Researcher: The target is an ankyrin repeat-containing domain from Phytophthora cactorum, with this sequence: MDGAAAGNHLEVVKWFSAHRSGGCTTAAMDGAAANGHLEMAQWLHEHRVEGCTTAAMDAAGTNGHLDVVKWLHEHRSEGCTTAAMDGAAGSGAFEVLQWLHCNRTEGCSSEAMNYAAGAGLLKIIQWLHRYRH

The starting design is a 79-residue minibinder: SNLSEKEKKEMMFVNGVKRLIKSLREQYDKTDDPEEKKEIREALEILKEYSEENAEETKNPEIKREAERLIRIIEKYLQ

How does it sit on the target?

Modeller: Every structure and outcome here is computed, with no assay behind it. Two binder helices lie against the target's C-terminal end, so the target residues we discuss are all numbered above 100.

On the binder's first helix, Lys9 rests against Glu111 and Tyr115 and hydrogen-bonds to the latter. Met12 meets Tyr115 and Gly118, Phe13 meets Asn114 and Ala117, Arg19 bonds to the Gly118 backbone, and Leu20 covers Gly120. On the second helix, Ala43, Ile46 and Leu47 contact Leu122, His129 and Ile125 respectively, while Tyr50 lies against Met113 and His129 and hydrogen-bonds to that histidine.

Researcher: The first step puts asparagine in place of Gly16, on the binder's first helix. What happens?

Modeller: It outperforms the start by a wide margin in silico. Glycine only grazes the target's Ala117 and Gly118. Asparagine fits against both and hydrogen-bonds to the side chain and backbone of Asn114, so it probably fills a gap while satisfying polar groups. Nearby packing shifts too: Leu20 gains Ala117 as Phe13 loses it, and Ile46 takes over Ile125 from Leu47. Asn16 is carried forward.

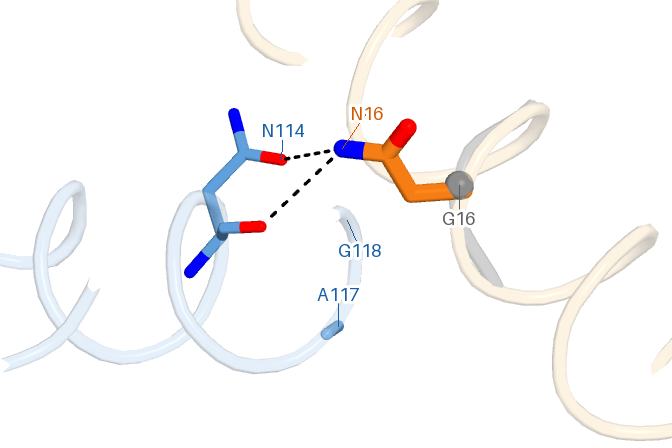
Asparagine in place of Gly16 near Asn114, Ala117 and Gly118, with the old side chain gray and overlaid on the new pose, the new one orange and target residues blue. Here and below, any dashes link polar atoms that lie close in one sampled model; the text follows the consensus of the predictions, so the two can differ.

Researcher: And asparagine in place of Phe13, a turn earlier?

Modeller: That is predicted to impair binding severely. The ring's packing against the target's Asn114 gives way to hydrogen bonds with the backbones of Asn114 and Gly118. Binder Asn16 also switches to the Gly118 backbone, losing its bonds to Asn114. The new bonds apparently cannot compensate for that and for the missing ring.

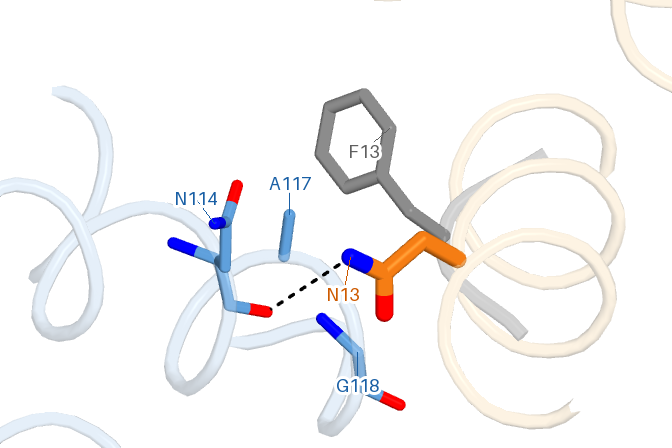
Asparagine in place of Phe13, with the old binder overlaid, near target Asn114, Ala117 and Gly118.

Researcher: What about isoleucine in place of Glu49, on the second helix?

Modeller: It outperforms the best design so far in silico, and we keep it. Glutamate only brushes the target's His129, and isoleucine does little more, brushing His129 and His133. Elsewhere, binder Glu39 gains packing with Leu122, Glu42 a hydrogen bond to Gln126, and Tyr50 packing with His129. The benefit may therefore be indirect, through how the helix settles.

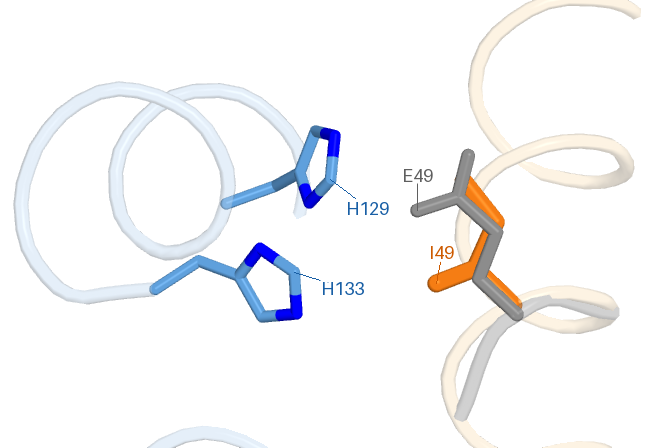
Isoleucine in place of Glu49, beside target His129 and His133.

Researcher: Next door, how does phenylalanine in place of Tyr50 fare?

Modeller: It underperforms badly in silico. Tyrosine lies against the target's Met113, His129 and His133, whereas the variant has no reliable placement. Only a hydroxyl is removed, which suggests it matters beside these polar histidines. Yet it makes no hydrogen bond in the best design so far, so the contacts leave the size of the loss unexplained.

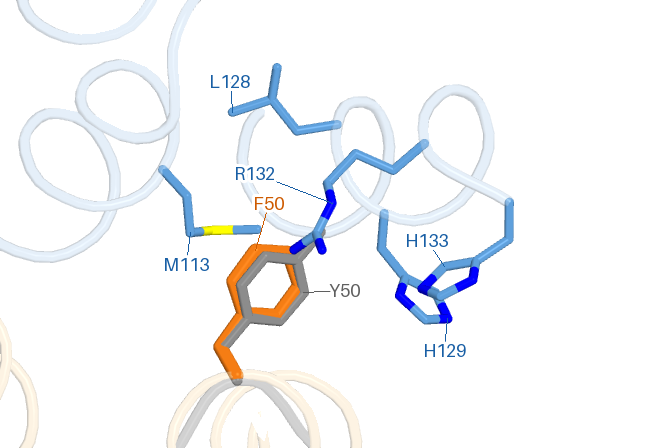
Phenylalanine in place of Tyr50, among target Met113, Leu128, His129, Arg132 and His133.

Researcher: Suppose we put methionine in place of Phe13.

Modeller: Predicted binding is impaired. Methionine keeps the contact with the target's Asn114 and adds Ala117, but touching more residues need not mean fitting better. A flexible chain may be a poorer match here than a rigid, flat ring.

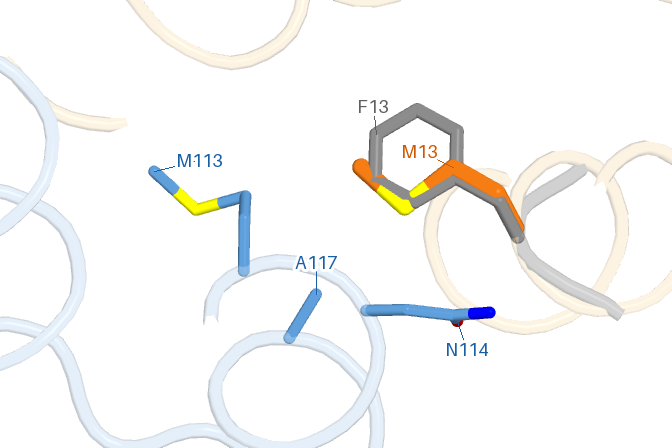
Methionine in place of Phe13, near target Met113, Asn114 and Ala117.

Researcher: And methionine in place of Lys9, early in the first helix?

Modeller: This underperforms in silico. Both side chains lie against the target's Glu111, but the hydrogen bond from the binder's backbone at this position to Asn114 disappears. The mutation also removes a positive charge beside an acidic residue, which may add to the cost.

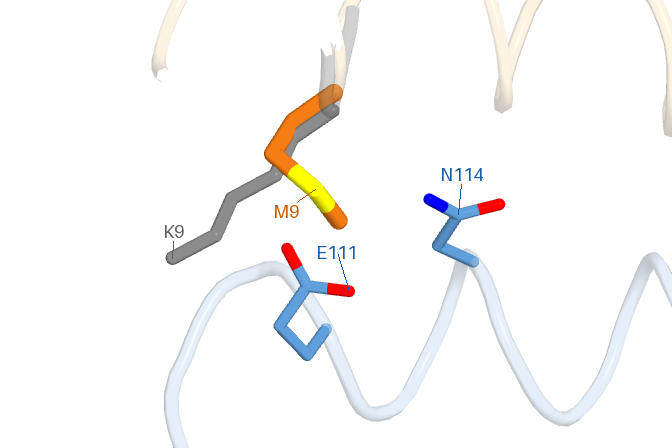
Methionine in place of Lys9, beside target Glu111 and Asn114.

Researcher: What does isoleucine in place of Glu53 do, further along the second helix?

Modeller: It is predicted to impair binding sharply. Glutamate hydrogen-bonds to the target's His133, while isoleucine finds no lasting contact. A hydrocarbon side chain cannot replace that bond, which may be securing this end of the helix.

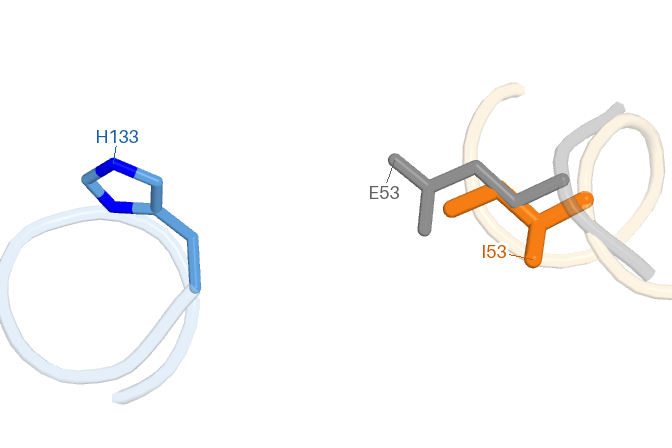
Isoleucine in place of Glu53, near target His133.

Researcher: How about tryptophan in place of Ile40, earlier in that helix?

Modeller: The variant underperforms in silico. Isoleucine has no consistent contact with the target, and tryptophan reaches its Leu122. That added hydrophobic contact does not explain a loss, though the bulky ring might disturb the binder's own packing.

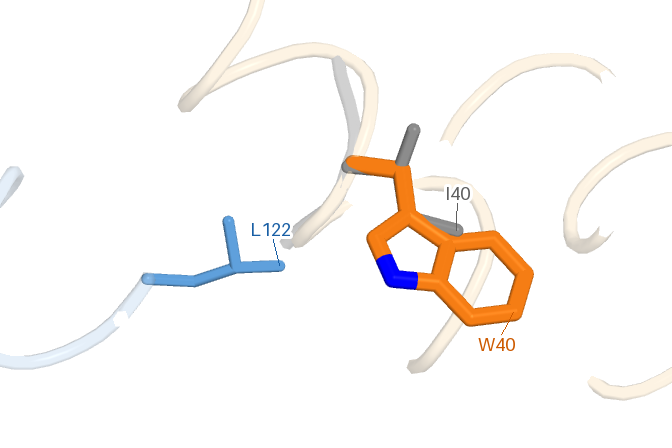
Tryptophan in place of Ile40, near target Leu122.

Researcher: Back on the first helix, what about methionine in place of Leu20?

Modeller: A large impairment of binding is predicted. Leucine covers the target's Ala117 and Gly120, but with methionine the complex has no dependable arrangement. Those small residues leave a surface close to the backbone, which compact, branched leucine may fit better than a longer, more mobile chain.

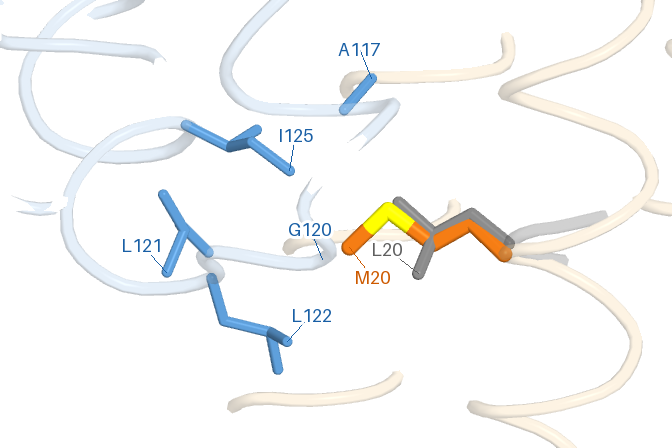
Methionine in place of Leu20, among target Ala117, Gly120, Leu121, Leu122 and Ile125.

Researcher: The next step is serine in place of Phe13.

Modeller: It heavily underperforms in silico. Serine still touches the target's Asn114, but offers far less surface than the ring. Binder Lys9 loses its backbone bond to Asn114, Glu39 its contact with Leu122, and Tyr50 its contact with His129. Losses on both helices suggest that Phe13 helps seat the whole binder.

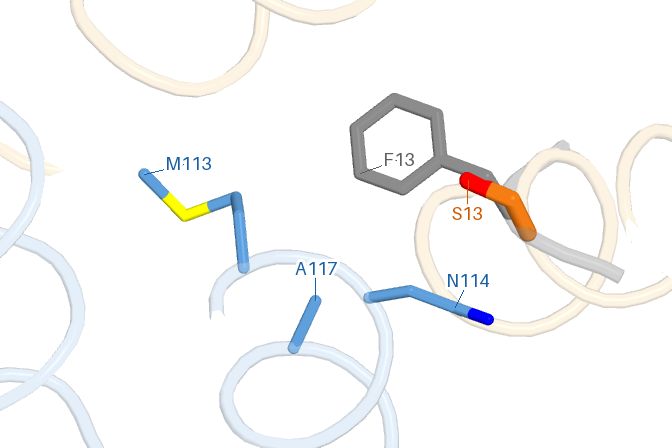
Serine in place of Phe13, near target Met113, Asn114 and Ala117.

Researcher: And serine in place of Ala43, on the second helix?

Modeller: Predicted binding is essentially unchanged, so alanine stays. It only skims the target's Leu122, while serine hydrogen-bonds to Gln126. The backbone of binder Glu39 also bonds to Gln126, but Glu42 lets go of it. This looks like an exchange of partners with no net benefit.

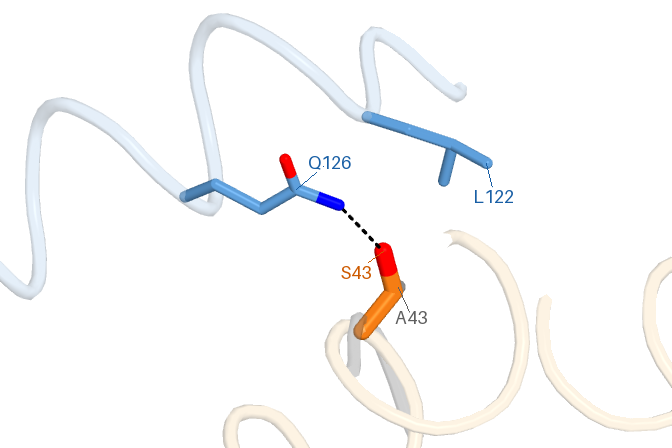
Serine in place of Ala43, near target Leu122 and Gln126.

Researcher: What comes of asparagine in place of Met12, on the first helix?

Modeller: The two are about level in silico, and methionine is retained. It lies against the target's Asn114 and Tyr115, whereas asparagine scarcely reaches Asn114. Binder Lys9 loses its backbone bond, while Glu39 gains a salt bridge to the target's Lys123. Either these changes offset each other or Met12 contributes little.

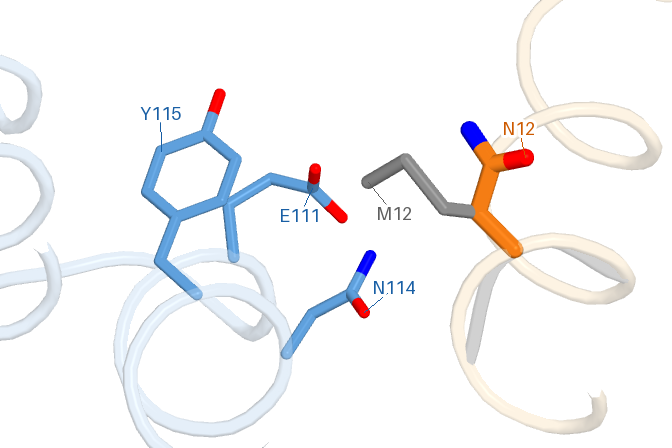
Asparagine in place of Met12, near target Glu111, Asn114 and Tyr115.

Researcher: Now take histidine in place of Glu42, on the second helix.

Modeller: This mutation is predicted to impair binding. Glutamate hydrogen-bonds to the target's Gln126, while histidine merely leans on it, and binder Glu39 loses its contact with Leu122. The flexible carboxylate probably meets the glutamine's amide more easily than a ring can.

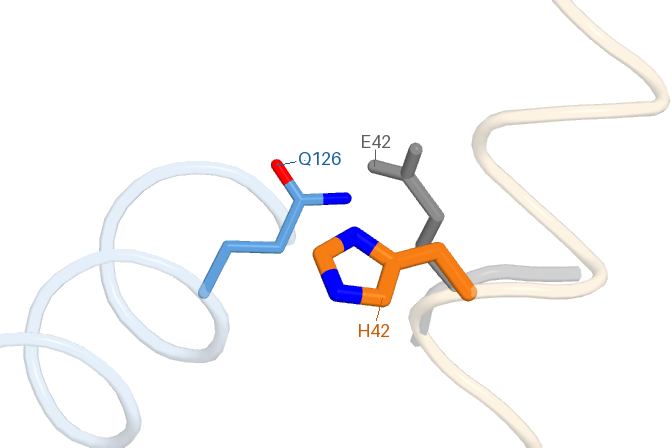
Histidine in place of Glu42, beside target Gln126.

Researcher: What about glutamate in place of Leu24, late in the first helix?

Modeller: It underperforms the best design so far in silico. Either residue contacts the target's Leu122. Binder Leu20 now does too, and Glu39 gains a salt bridge to Lys123 and a backbone bond to Gln126. The likely cost, outweighing these gains, is holding a charged group against a hydrophobic side chain.

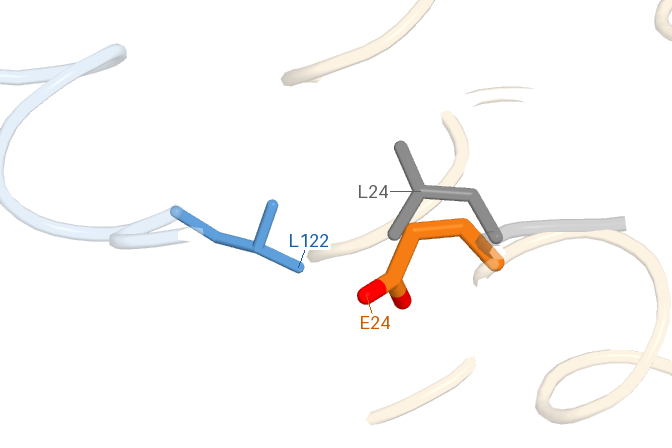
Glutamate in place of Leu24, beside target Leu122.

Researcher: How does histidine in place of Phe13 compare?

Modeller: It falls far short, with predicted binding strongly impaired. Where phenylalanine rests on the target's Asn114, the variant yields no trustworthy pose to inspect. Histidine is aromatic but smaller and more polar, so a ring alone seems insufficient.

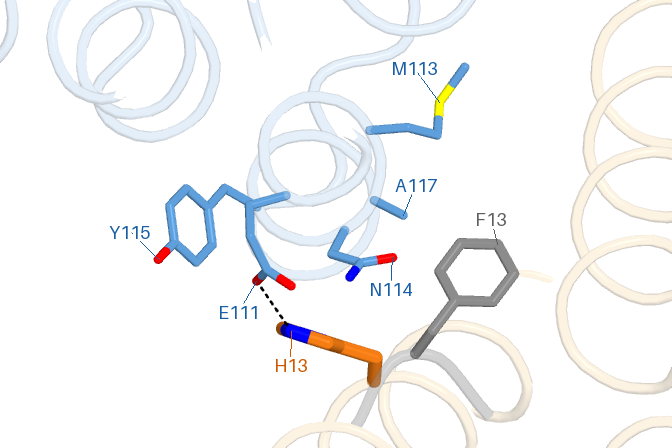
Histidine in place of Phe13, among target Glu111, Met113, Asn114, Tyr115 and Ala117.

Researcher: And arginine in place of Leu47, on the second helix?

Modeller: In silico, it underperforms by a long way. Leucine makes only glancing contact with the target's Ala117, yet with arginine the binder's position becomes uncertain. A long, charged side chain may be hard to accommodate by this nonpolar patch, or may disrupt the binder's core.

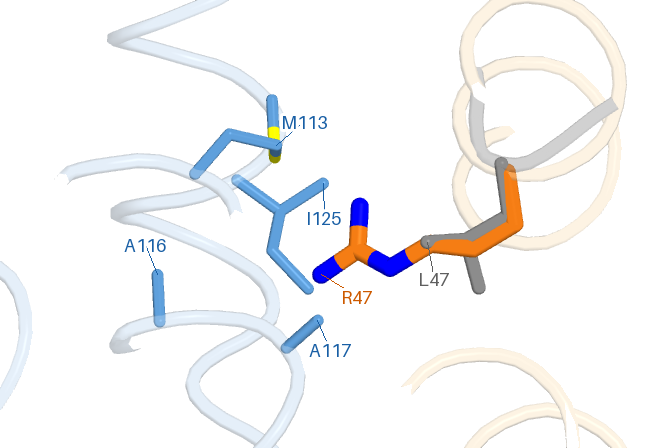
Arginine in place of Leu47, overlaid on the earlier pose near target Met113, Ala116, Ala117 and Ile125.

Researcher: What happens with phenylalanine in place of Lys9?

Modeller: Binding is predicted to be greatly impaired. The ring keeps contact with the target's Glu111 and spreads onto Ser110 and Asn114, but the backbone hydrogen bond to Asn114 is gone. As with methionine, a nonpolar residue seems ill suited to this polar, acidic spot.

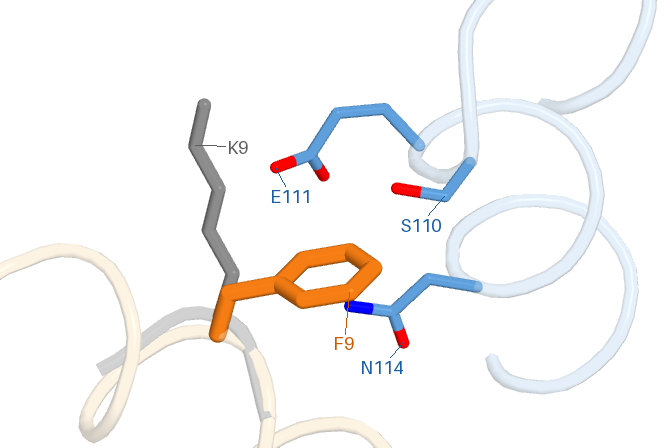
Phenylalanine in place of Lys9, near target Ser110, Glu111 and Asn114.

Researcher: And tyrosine in place of Phe13?

Modeller: It underperforms drastically in silico. The ring still meets the target's Asn114, but binder Lys9 loses its backbone bond there, Asn16 loses Ala117, and Tyr50 loses His133. The added hydroxyl may nudge the binder out of position. Taken together, the variants here suggest a need for both phenylalanine's shape and its nonpolar character.

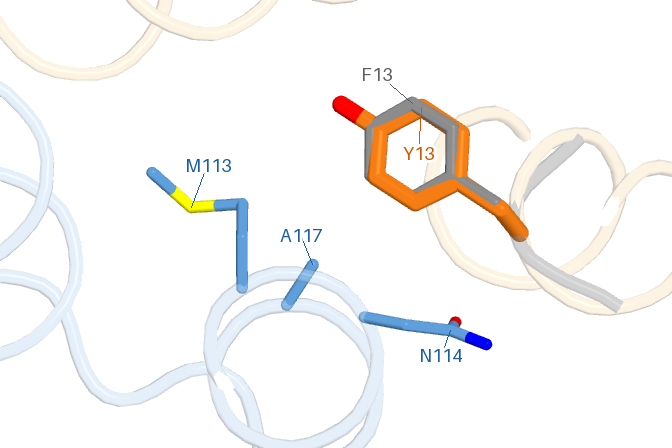
Tyrosine in place of Phe13, near target Met113, Asn114 and Ala117.

Researcher: Which design is best overall?

Modeller: The one with asparagine in place of Gly16 and isoleucine in place of Glu49. It far outperforms the start in silico, and its interface is predicted with confidence.

Its sequence is: SNLSEKEKKEMMFVNNVKRLIKSLREQYDKTDDPEEKKEIREALEILKIYSEENAEETKNPEIKREAERLIRIIEKYLQ

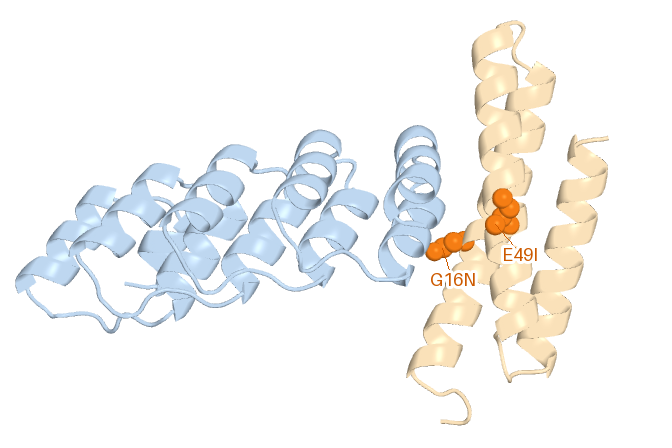
The whole final complex, with the target pale blue, the binder pale orange, and the side chains of Asn16 and Ile49 as orange spheres.

Researcher: So what does this target want from a binder?

Modeller: On the binder's first helix, the predictions favor Asn16, a small amide that hydrogen-bonds to the target's Asn114 and fits over Ala117 and Gly118. Around it they favor Lys9 beside acidic Glu111, the nonpolar ring of Phe13 on Asn114, branched Leu20 over Ala117 and Gly120, and hydrophobic Leu24 against Leu122.

On the second helix, they favor Glu42 and Glu53 as hydrogen-bond partners for the target's Gln126 and His133, and Tyr50, hydroxyl included, against Met113, His129 and His133. Isoleucine is preferred to glutamate at binder position 49, perhaps indirectly. Binder Ile46 spans Ile125, Gln126 and His129, though no step tests it. Binder positions 12 and 43 each tolerate the one polar substitution tried.

The predictions argue against charge at binder positions 24 and 47, nonpolar replacements at 9 and 53, a bulky ring at 40, and even close substitutes at 13, 20 and 50. They favor extra contacts only where the side chain suits the local surface and the existing fit is largely preserved.